Side-chain substitutions in a nanobody modeled against a MarR family regulator

The target was a DNA-binding transcriptional regulator of the MarR family from Frankiaceae, possibly represented by a single domain. The site was largely helical, with nonpolar patches bordered by charged residues. The complexes of target and binder were modeled, so both the structures and the binding outcomes are predictions rather than measurements.

Target sequence: MIHSAGQEAWLAIQVLIMAGEGQRQLHRVCQEVDLPPGALKVLLVLCGGPRPMRELVGFFQLDPSYITSMVDALERRGVARREPHPTDRRAKTVAITEDGRKVVERARELMTVPPQSFDVLSAAEQQQLLALLLRVLDAEMDIPDVMRPRPTA

Starting nanobody (VHH) sequence: QVKLEESGGGLVQAGGSLRLSCAASERSLINDWIAWFRQAPGAEREFVAVILVIVGRAYYADSVKGRFTISRDNAKVTVYLQMNNLKREDTAVYFCAVLLLFFNPKNSLGYGYWGQGTQVTVSS

Predicted structure:
């Protein structure tokens, strides 16, 4: 297997996202708002509107009991609540609360801070990195519009 | 709390132009990806265009490339969709939306704040 600079750069990006500042930012946010990382992700989805429990399970493709415990954590913090389904009294939807919206906005603010490790790069080097990343992003965004989830029914 | 308000929709003849606006109350959009989606009656919501507001970089669905332009004002408070050479198949309700963290900009499920929508109707 030929070892390329593209492969090496991709591996470095994965480390930055999964083990470096990406993990540290998520951890700081979760500590500040007192939520598990999985619960924060569920809360973000609830910003788009109330969701039936089944939809949350399907969206994350995780075990239902895990999603249930994340929703329980959100309810204990007062950032989400279960509500009666609008058309089926035996079903529940999960809705974000006003306090939950404040948590989401705080999380978004904390995530805009660039990693301190970027400070090893000069301003010129940061501009070069941005230009390169935008070229890659342009190519990624040219992928045909078939990436939305298909309905399972 | 982010509230989005679209404006600029209406009735226009095929080949005509419209400019839609999307503004957020009480909050700058500078750190956000902002998208336009559209939905025709009986159809699924369809991605139209998205802008990464801080850098002004824009991306489009194939069906609108070359005809539509998404942009933002200098204060980065308002996002626009300039729609030129409109066709009957562009008839839909157009929604602006703000992308949440960790989600794909073309996937509508990743958007947490939506406007109420503005109707665009293209007549022959």
């Amino acid at each position: 297997m030929i070892h390329s600079a593209g492969q090496e750069a991709w591996l470095a990006i994965q480390v930055l996202i999964m083990a470096g500042e990406g993990q540290r930012q998520l951890h700081r946010v979760c500590q500040e708002v007192d939520l598990p990382p999985g619960a924060l992700k569920v809360l973000l989805v609830l910003c788009g509107g109330p969701r039936p429990m089944r939809e949350l399970v399907g969206f994350f493709q995780l075990d239902p009991s895990y999603i249930t415990s994340m929703v329980d954590a959100l309810e204990r913090r007062g950032v989400a609540r279960r509500e009666p389904h609008p058309t089926d009294r035996r079903a529940k939807t999960v809705a974000i609360t006003e306090d939950g919206r404040k948590v989401v906005e705080r999380a978004r603010e904390l995530m805009t801070v660039p990693p301190q490790s970027f400070d090893v790069l000069s301003a010129a080097e940061q501009q070069q990195l941005l230009a390169l990343l935008l070229r890659v992003l342009d190519a990624e965004m040219d992928i045909p519009d078939v990436m939305r989830p298909r309905p399972t029914a | 709390q982010v509230k989005l308000e679209e404006s600029g929709g209406g009735l226009v003849q095929a080949g005509g132009s419209l400019r839609l606006s999307c503004a957020a109350s009480e909050r700058s959009l500078i750190n956000d990806w902002i998208a336009w989606f559209r939905q025709a009656p009986g159809a699924e919501r369809e991605f139209v265009a998205v802008i990464l507001v801080i850098v002004g970089r824009a991306y489009y669905a194939d069906s609108v490339k070359g005809r539509f332009t998404i942009s933002r004002d200098n204060a980065k408070v308002t996002v626009y969709l300039q729609m030129n050479n409109l066709k009957r198949e562009d008839t839909a309700v157009y929604f602006c939306a703000v992308l949440l963290l960790f989600f794909n900009p073309k996937n509508s499920l990743g958007y947490g704040y939506w406007g109420q929508g503005t109707q665009v109707t293209v007549s022959s």

Residues were numbered sequentially along each chain, without an antibody numbering scheme. Initially, the binder's CDR3 lay against target L44, V45, F59, M111 and M141, CDR2 met the helix bearing L134 to D138, and D32 in CDR1 formed a salt bridge with target R108. All substitutions were in the binder. Each variant was made from and compared with the parent, meaning the best design up to that point.

The first variant carried K106Y in CDR3, where the lysine had rested against target M141 and hydrogen-bonded to its backbone. The substitution was predicted to be harmless but no improvement, and the parent was retained. The tyrosine kept both interactions and reached target loop residues M147, R148 and P149. Target R148 also gained a hydrogen bond to the backbone of binder Y60 and a salt bridge with binder D62, but came near binder K65, whose like charge may have offset the gains.

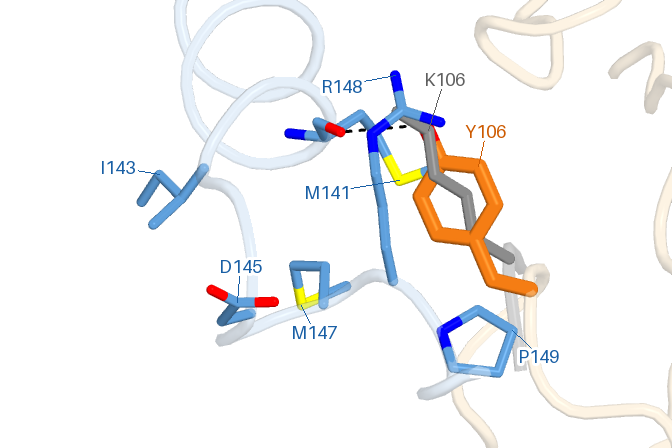
K106Y beside target M141, M147, R148 and P149, with the old side chain gray, the new one orange and target residues blue. Here and below, any dashes link polar atoms that lie close in one sampled model; the text follows the consensus of the predictions, so the two can differ.

In Y59F+L101I, the CDR2 tyrosine had contacted target L137, D138 and M141, with a hydrogen bond to D138, and the CDR3 leucine had contacted R108 and M111. Predicted affinity was lower. Binder F59 kept the packing but had no hydroxyl for the hydrogen bond. I101 shifted to target L44 and V45, while binder F102 lost L44 and M111, and binder L100 traded L44 for C47. Either the missing bond or the rearranged loop could have been responsible.

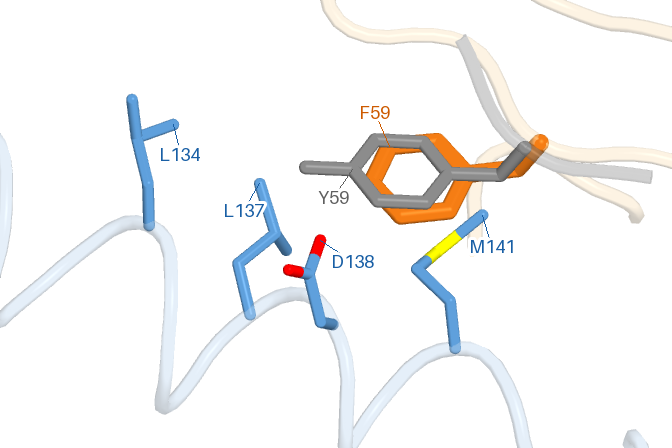
Y59F with target L134, L137, D138 and M141.

Y59Q+L101V+N104P replaced the same two residues along with CDR3 N104, which had no persistent target contact. Computed binding fell sharply, and the binder could not be placed reliably. The loss of an aromatic ring, a smaller side chain at 101 or a proline constraining the loop might each have contributed.

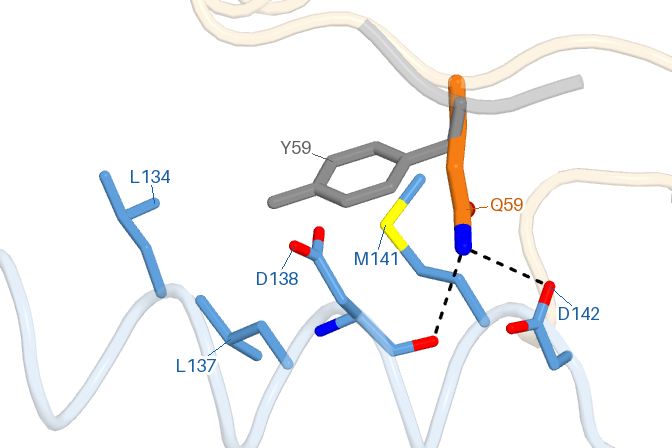
Y59Q with target L134, L137, D138, M141 and D142.

L101F alone enlarged the side chain lying against target R108 and M111. Predicted affinity was essentially unchanged, and the starting design remained the parent. The phenylalanine preserved both contacts and added target L44, while binder F102 reached L26. This nonpolar patch apparently had room for a ring, although the added contact brought no clear benefit.

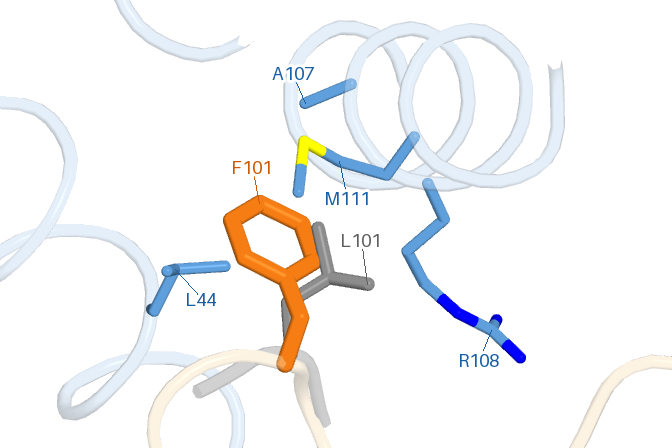
L101F with target L44, A107, R108 and M111.

W33M+K106L removed a CDR1 tryptophan that touched target L137 and the lysine bonded to the M141 backbone. The pair was computed to be unfavorable. M33 made no lasting contact, L106 only grazed M141, and binder F102 lost target L44. A leucine side chain cannot donate a hydrogen bond, which may have mattered, but its effect could not be separated from that of W33M.

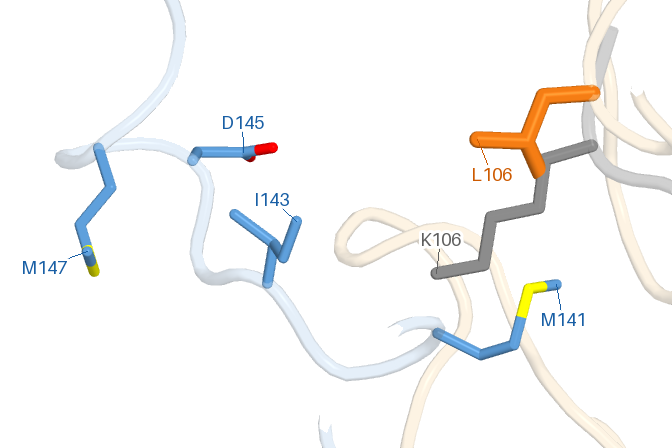
K106L with target M141, I143, D145 and M147.

The next variant was R57N+V98P+Y113W. In CDR2, R57 had lain along target L134 and formed a salt bridge with D138. In CDR3, V98 had brushed R108, and Y113 had contacted C47 and hydrogen-bonded to E105. The combination was predicted to diminish binding. N57 made only a hydrogen bond to D138, and P98 had no regular partner. W113 touched target C47, R101 and V104 without bonding to E105, and binder L100 gained C47. The added packing probably failed to replace the lost polar interactions, though proline could also have disturbed the loop.

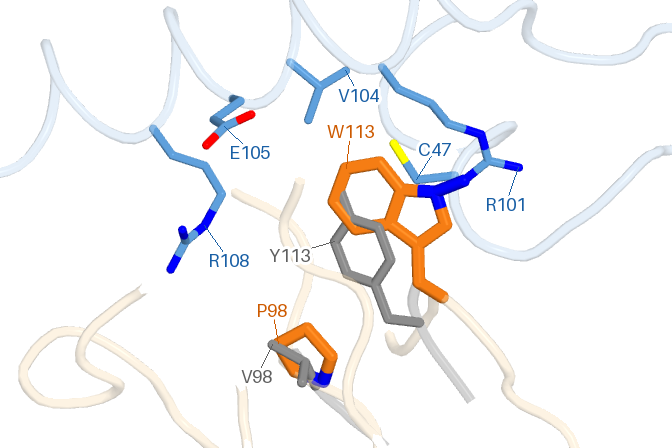
Y113W and V98P with target C47, R101, V104, E105 and R108.

W33F+L101F+K106Y altered the residues touching target L137, the R108 and M111 pair, and M141, respectively. Computed binding went up, and this variant became the parent. F33 had no stable target contact. F101 lay against K41, L44 and M111, while binder F102 lost the latter two and L100 gained C47. Y106 kept the backbone bond to M141, covered M147 to P149 and hydrogen-bonded to R148, which again engaged binder Y60 and D62. Since L101F and K106Y had each been neutral alone, the gain may have come from their combination, from W33F or from all three.

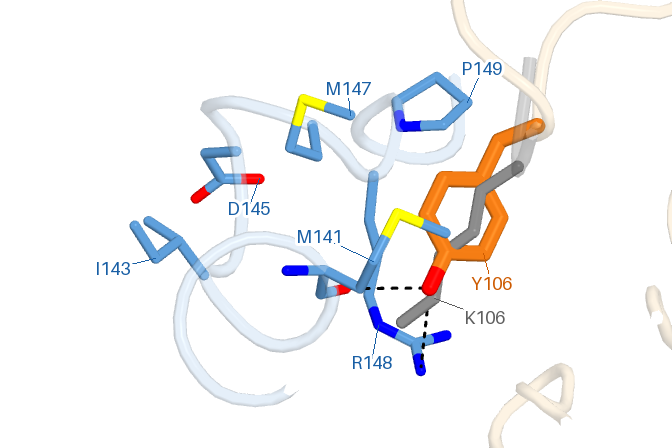
K106Y in the triple variant, with target M141, M147, R148 and P149.

P105N+G110L changed two CDR3 residues, a proline resting on target M141 and a glycine just touching F59. The pair was predicted to be very harmful, and the model gave no dependable binding position. Proline restricts the backbone and glycine permits unusual turns, so either substitution might have distorted the loop.

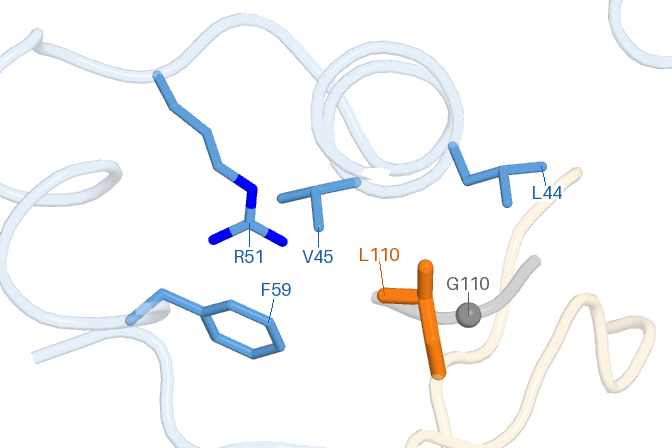
G110L with target L44, V45, R51 and F59.

F101W enlarged the ring contacting target K41, L44 and M111. It was computed to be neutral and was not carried forward. The tryptophan kept those contacts and added L26, while binder V55 lost target L130. As with L101F, extra bulk seemed to be tolerated here without being rewarded.

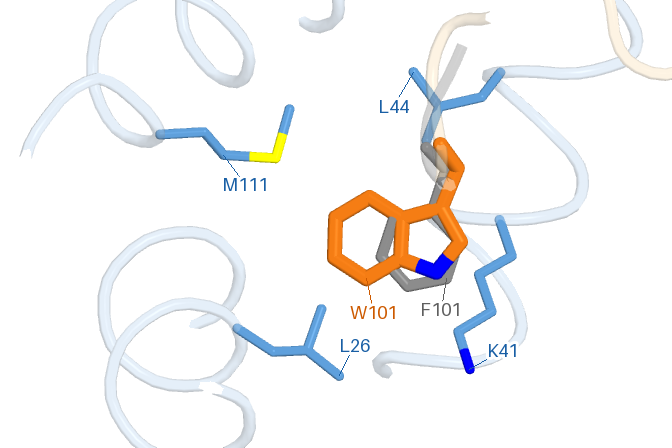
F101W with target L26, K41, L44 and M111.

In L29V+N107E, the CDR1 leucine had lacked a consistent target contact, and the CDR3 asparagine had lain against target F59. Predicted affinity was higher, making this the new parent. V29 only skimmed R108, and E107 only skimmed F59. Elsewhere, binder F101 exchanged target K41 for A107, F102 regained M111, and framework W114 reached G48, while V55 lost L130 and L100 lost C47. The new side chains' own contacts did not explain the gain, which may have reflected a small resettling of the interface.

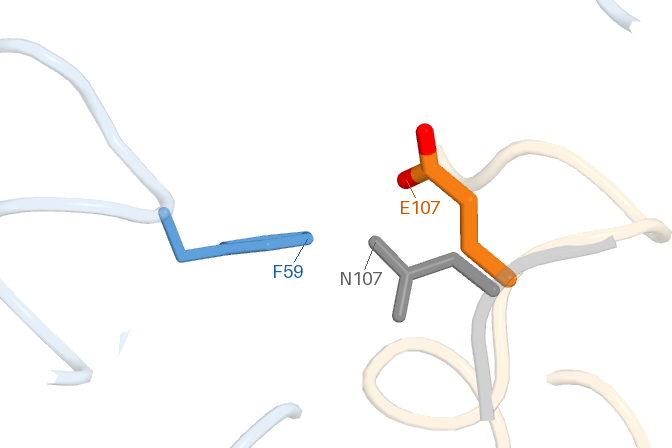
N107E with target F59.

E107A+G112N+Y113E followed, all in CDR3. E107 had lightly touched target F59, G112 had lightly touched C47 and G48, and Y113 had contacted C47, E105 and R108, with a hydrogen bond to E105. Computed binding dropped steeply, and no trustworthy complex emerged. A glutamate at 113 would put negative charge near target E105, and asparagine might crowd the space left by glycine, but neither was tested alone.

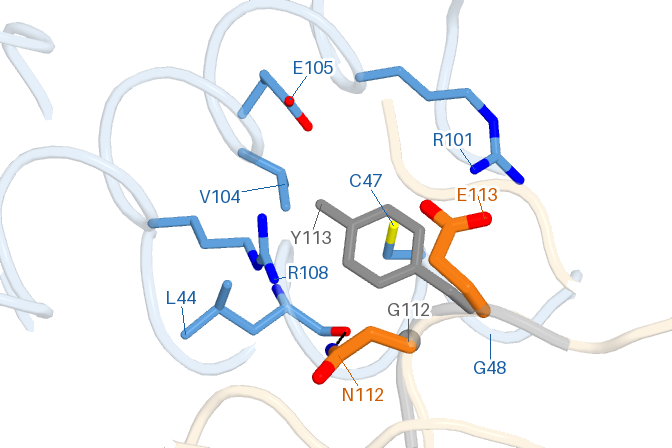
Y113E and G112N with target C47, G48, E105 and R108.

L100M replaced a CDR3 leucine that contacted target L44. It was predicted to boost binding and was adopted into the parent. The methionine retained L44 and also reached R108. Its longer, flexible, unbranched side chain probably suited the space between the target leucine and the aliphatic stem of the arginine.

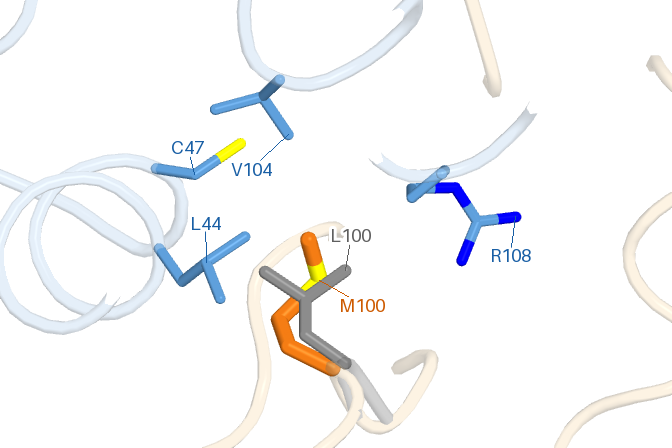
L100M with target L44, C47, V104 and R108.

A58T changed a CDR2 residue with no sustained target contact. Predicted affinity stayed about level, and the parent was kept. The threonine likewise found no partner, consistent with a position outside the interface. The salt bridge from binder K65 to target D142 disappeared without an evident cost.

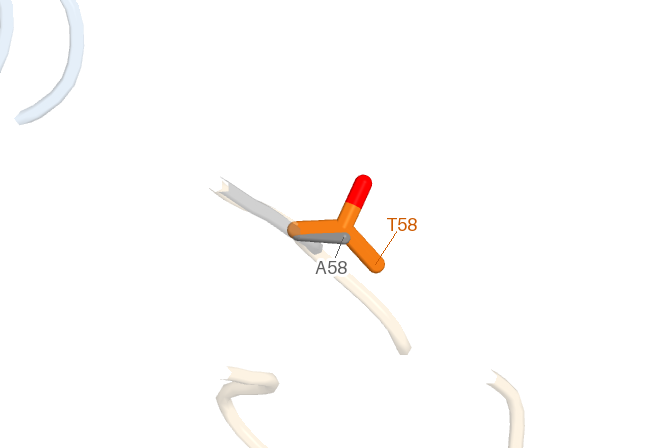
A58T, with no target residue close enough to be drawn.

Y111R replaced a CDR3 tyrosine that had only marginal contact with target G48. The substitution was computed to be strongly unfavorable, leaving the binder's placement uncertain. So slight a contact did not account for the result. The ring may have supported the loop, or the arginine's charge may have been poorly accommodated near the largely nonpolar target helix.

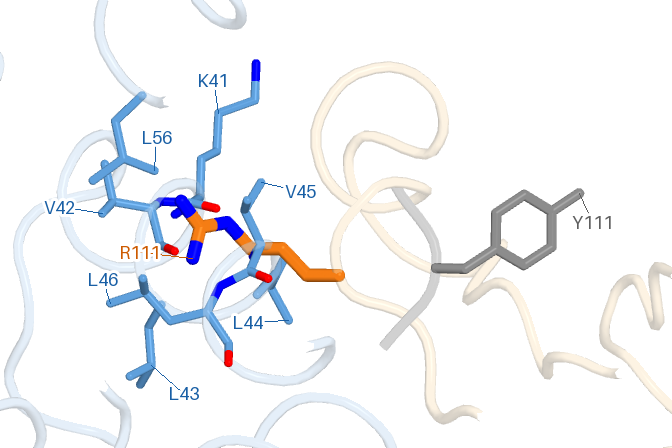
Y111R laid onto the earlier design's pose, with target K41 to L46 and L56.

N104R+Y106P+Y113V changed three CDR3 residues. N104 had by then come to touch target M147 and hydrogen-bond to its backbone. Y106 had bonded to the M141 backbone and contacted M141, M147 and R148, while Y113 had bonded to E105 and contacted C47 and R108. Predicted affinity was far lower, and no credible binding arrangement was found. Losing both tyrosines, adding a proline or placing arginine near target K41 and R148 could each have contributed.

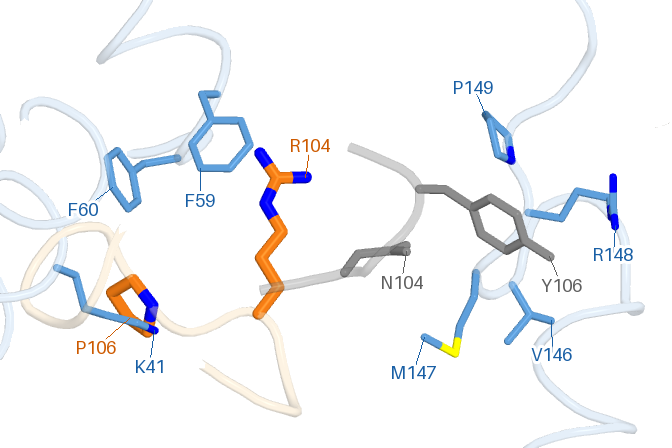
Y106P and N104R laid onto the earlier design's pose, with target K41, F59, F60 and V146 to P149.

The best design carried L29V+W33F+L100M+L101F+K106Y+N107E. Its predicted affinity was far higher than that of the starting nanobody, and its interface was modeled with confidence.

Final sequence: QVKLEESGGGLVQAGGSLRLSCAASERSVINDFIAWFRQAPGAEREFVAVILVIVGRAYYADSVKGRFTISRDNAKVTVYLQMNNLKREDTAVYFCAVLMFFFNPYESLGYGYWGQGTQVTVSS

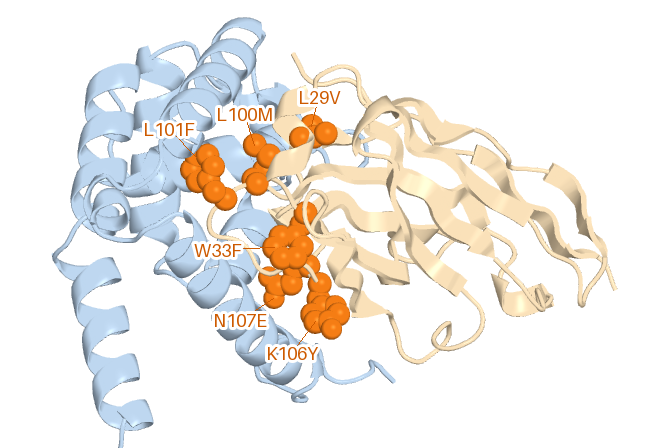
The final complex, with the target pale blue, the binder pale orange and side chains that differ from the start as orange spheres.

Overall, the predictions favored a nonpolar CDR3 core, with binder M100, F101, F102 and F103 gathered around target L44 and extending toward M111 and F59. Methionine at 100 was the only substitution predicted to be helpful in isolation. Position 101 accepted leucine, phenylalanine or tryptophan, whereas isoleucine and valine appeared only in poorer combinations.

Around this core, the favored design used side chains that could both pack and hydrogen-bond: binder Y59 at target D138, N104 at M147, Y106 at M141 and Y113 at E105. Binder D32, R57 and D62 supplied charges complementary to target R108, D138 and R148. The predictions argued against arginine in place of Y111. Less directly, because the substitutions came in groups, they also argued against removing those polar interactions, introducing prolines into CDR3 or replacing its P105, G110 and G112.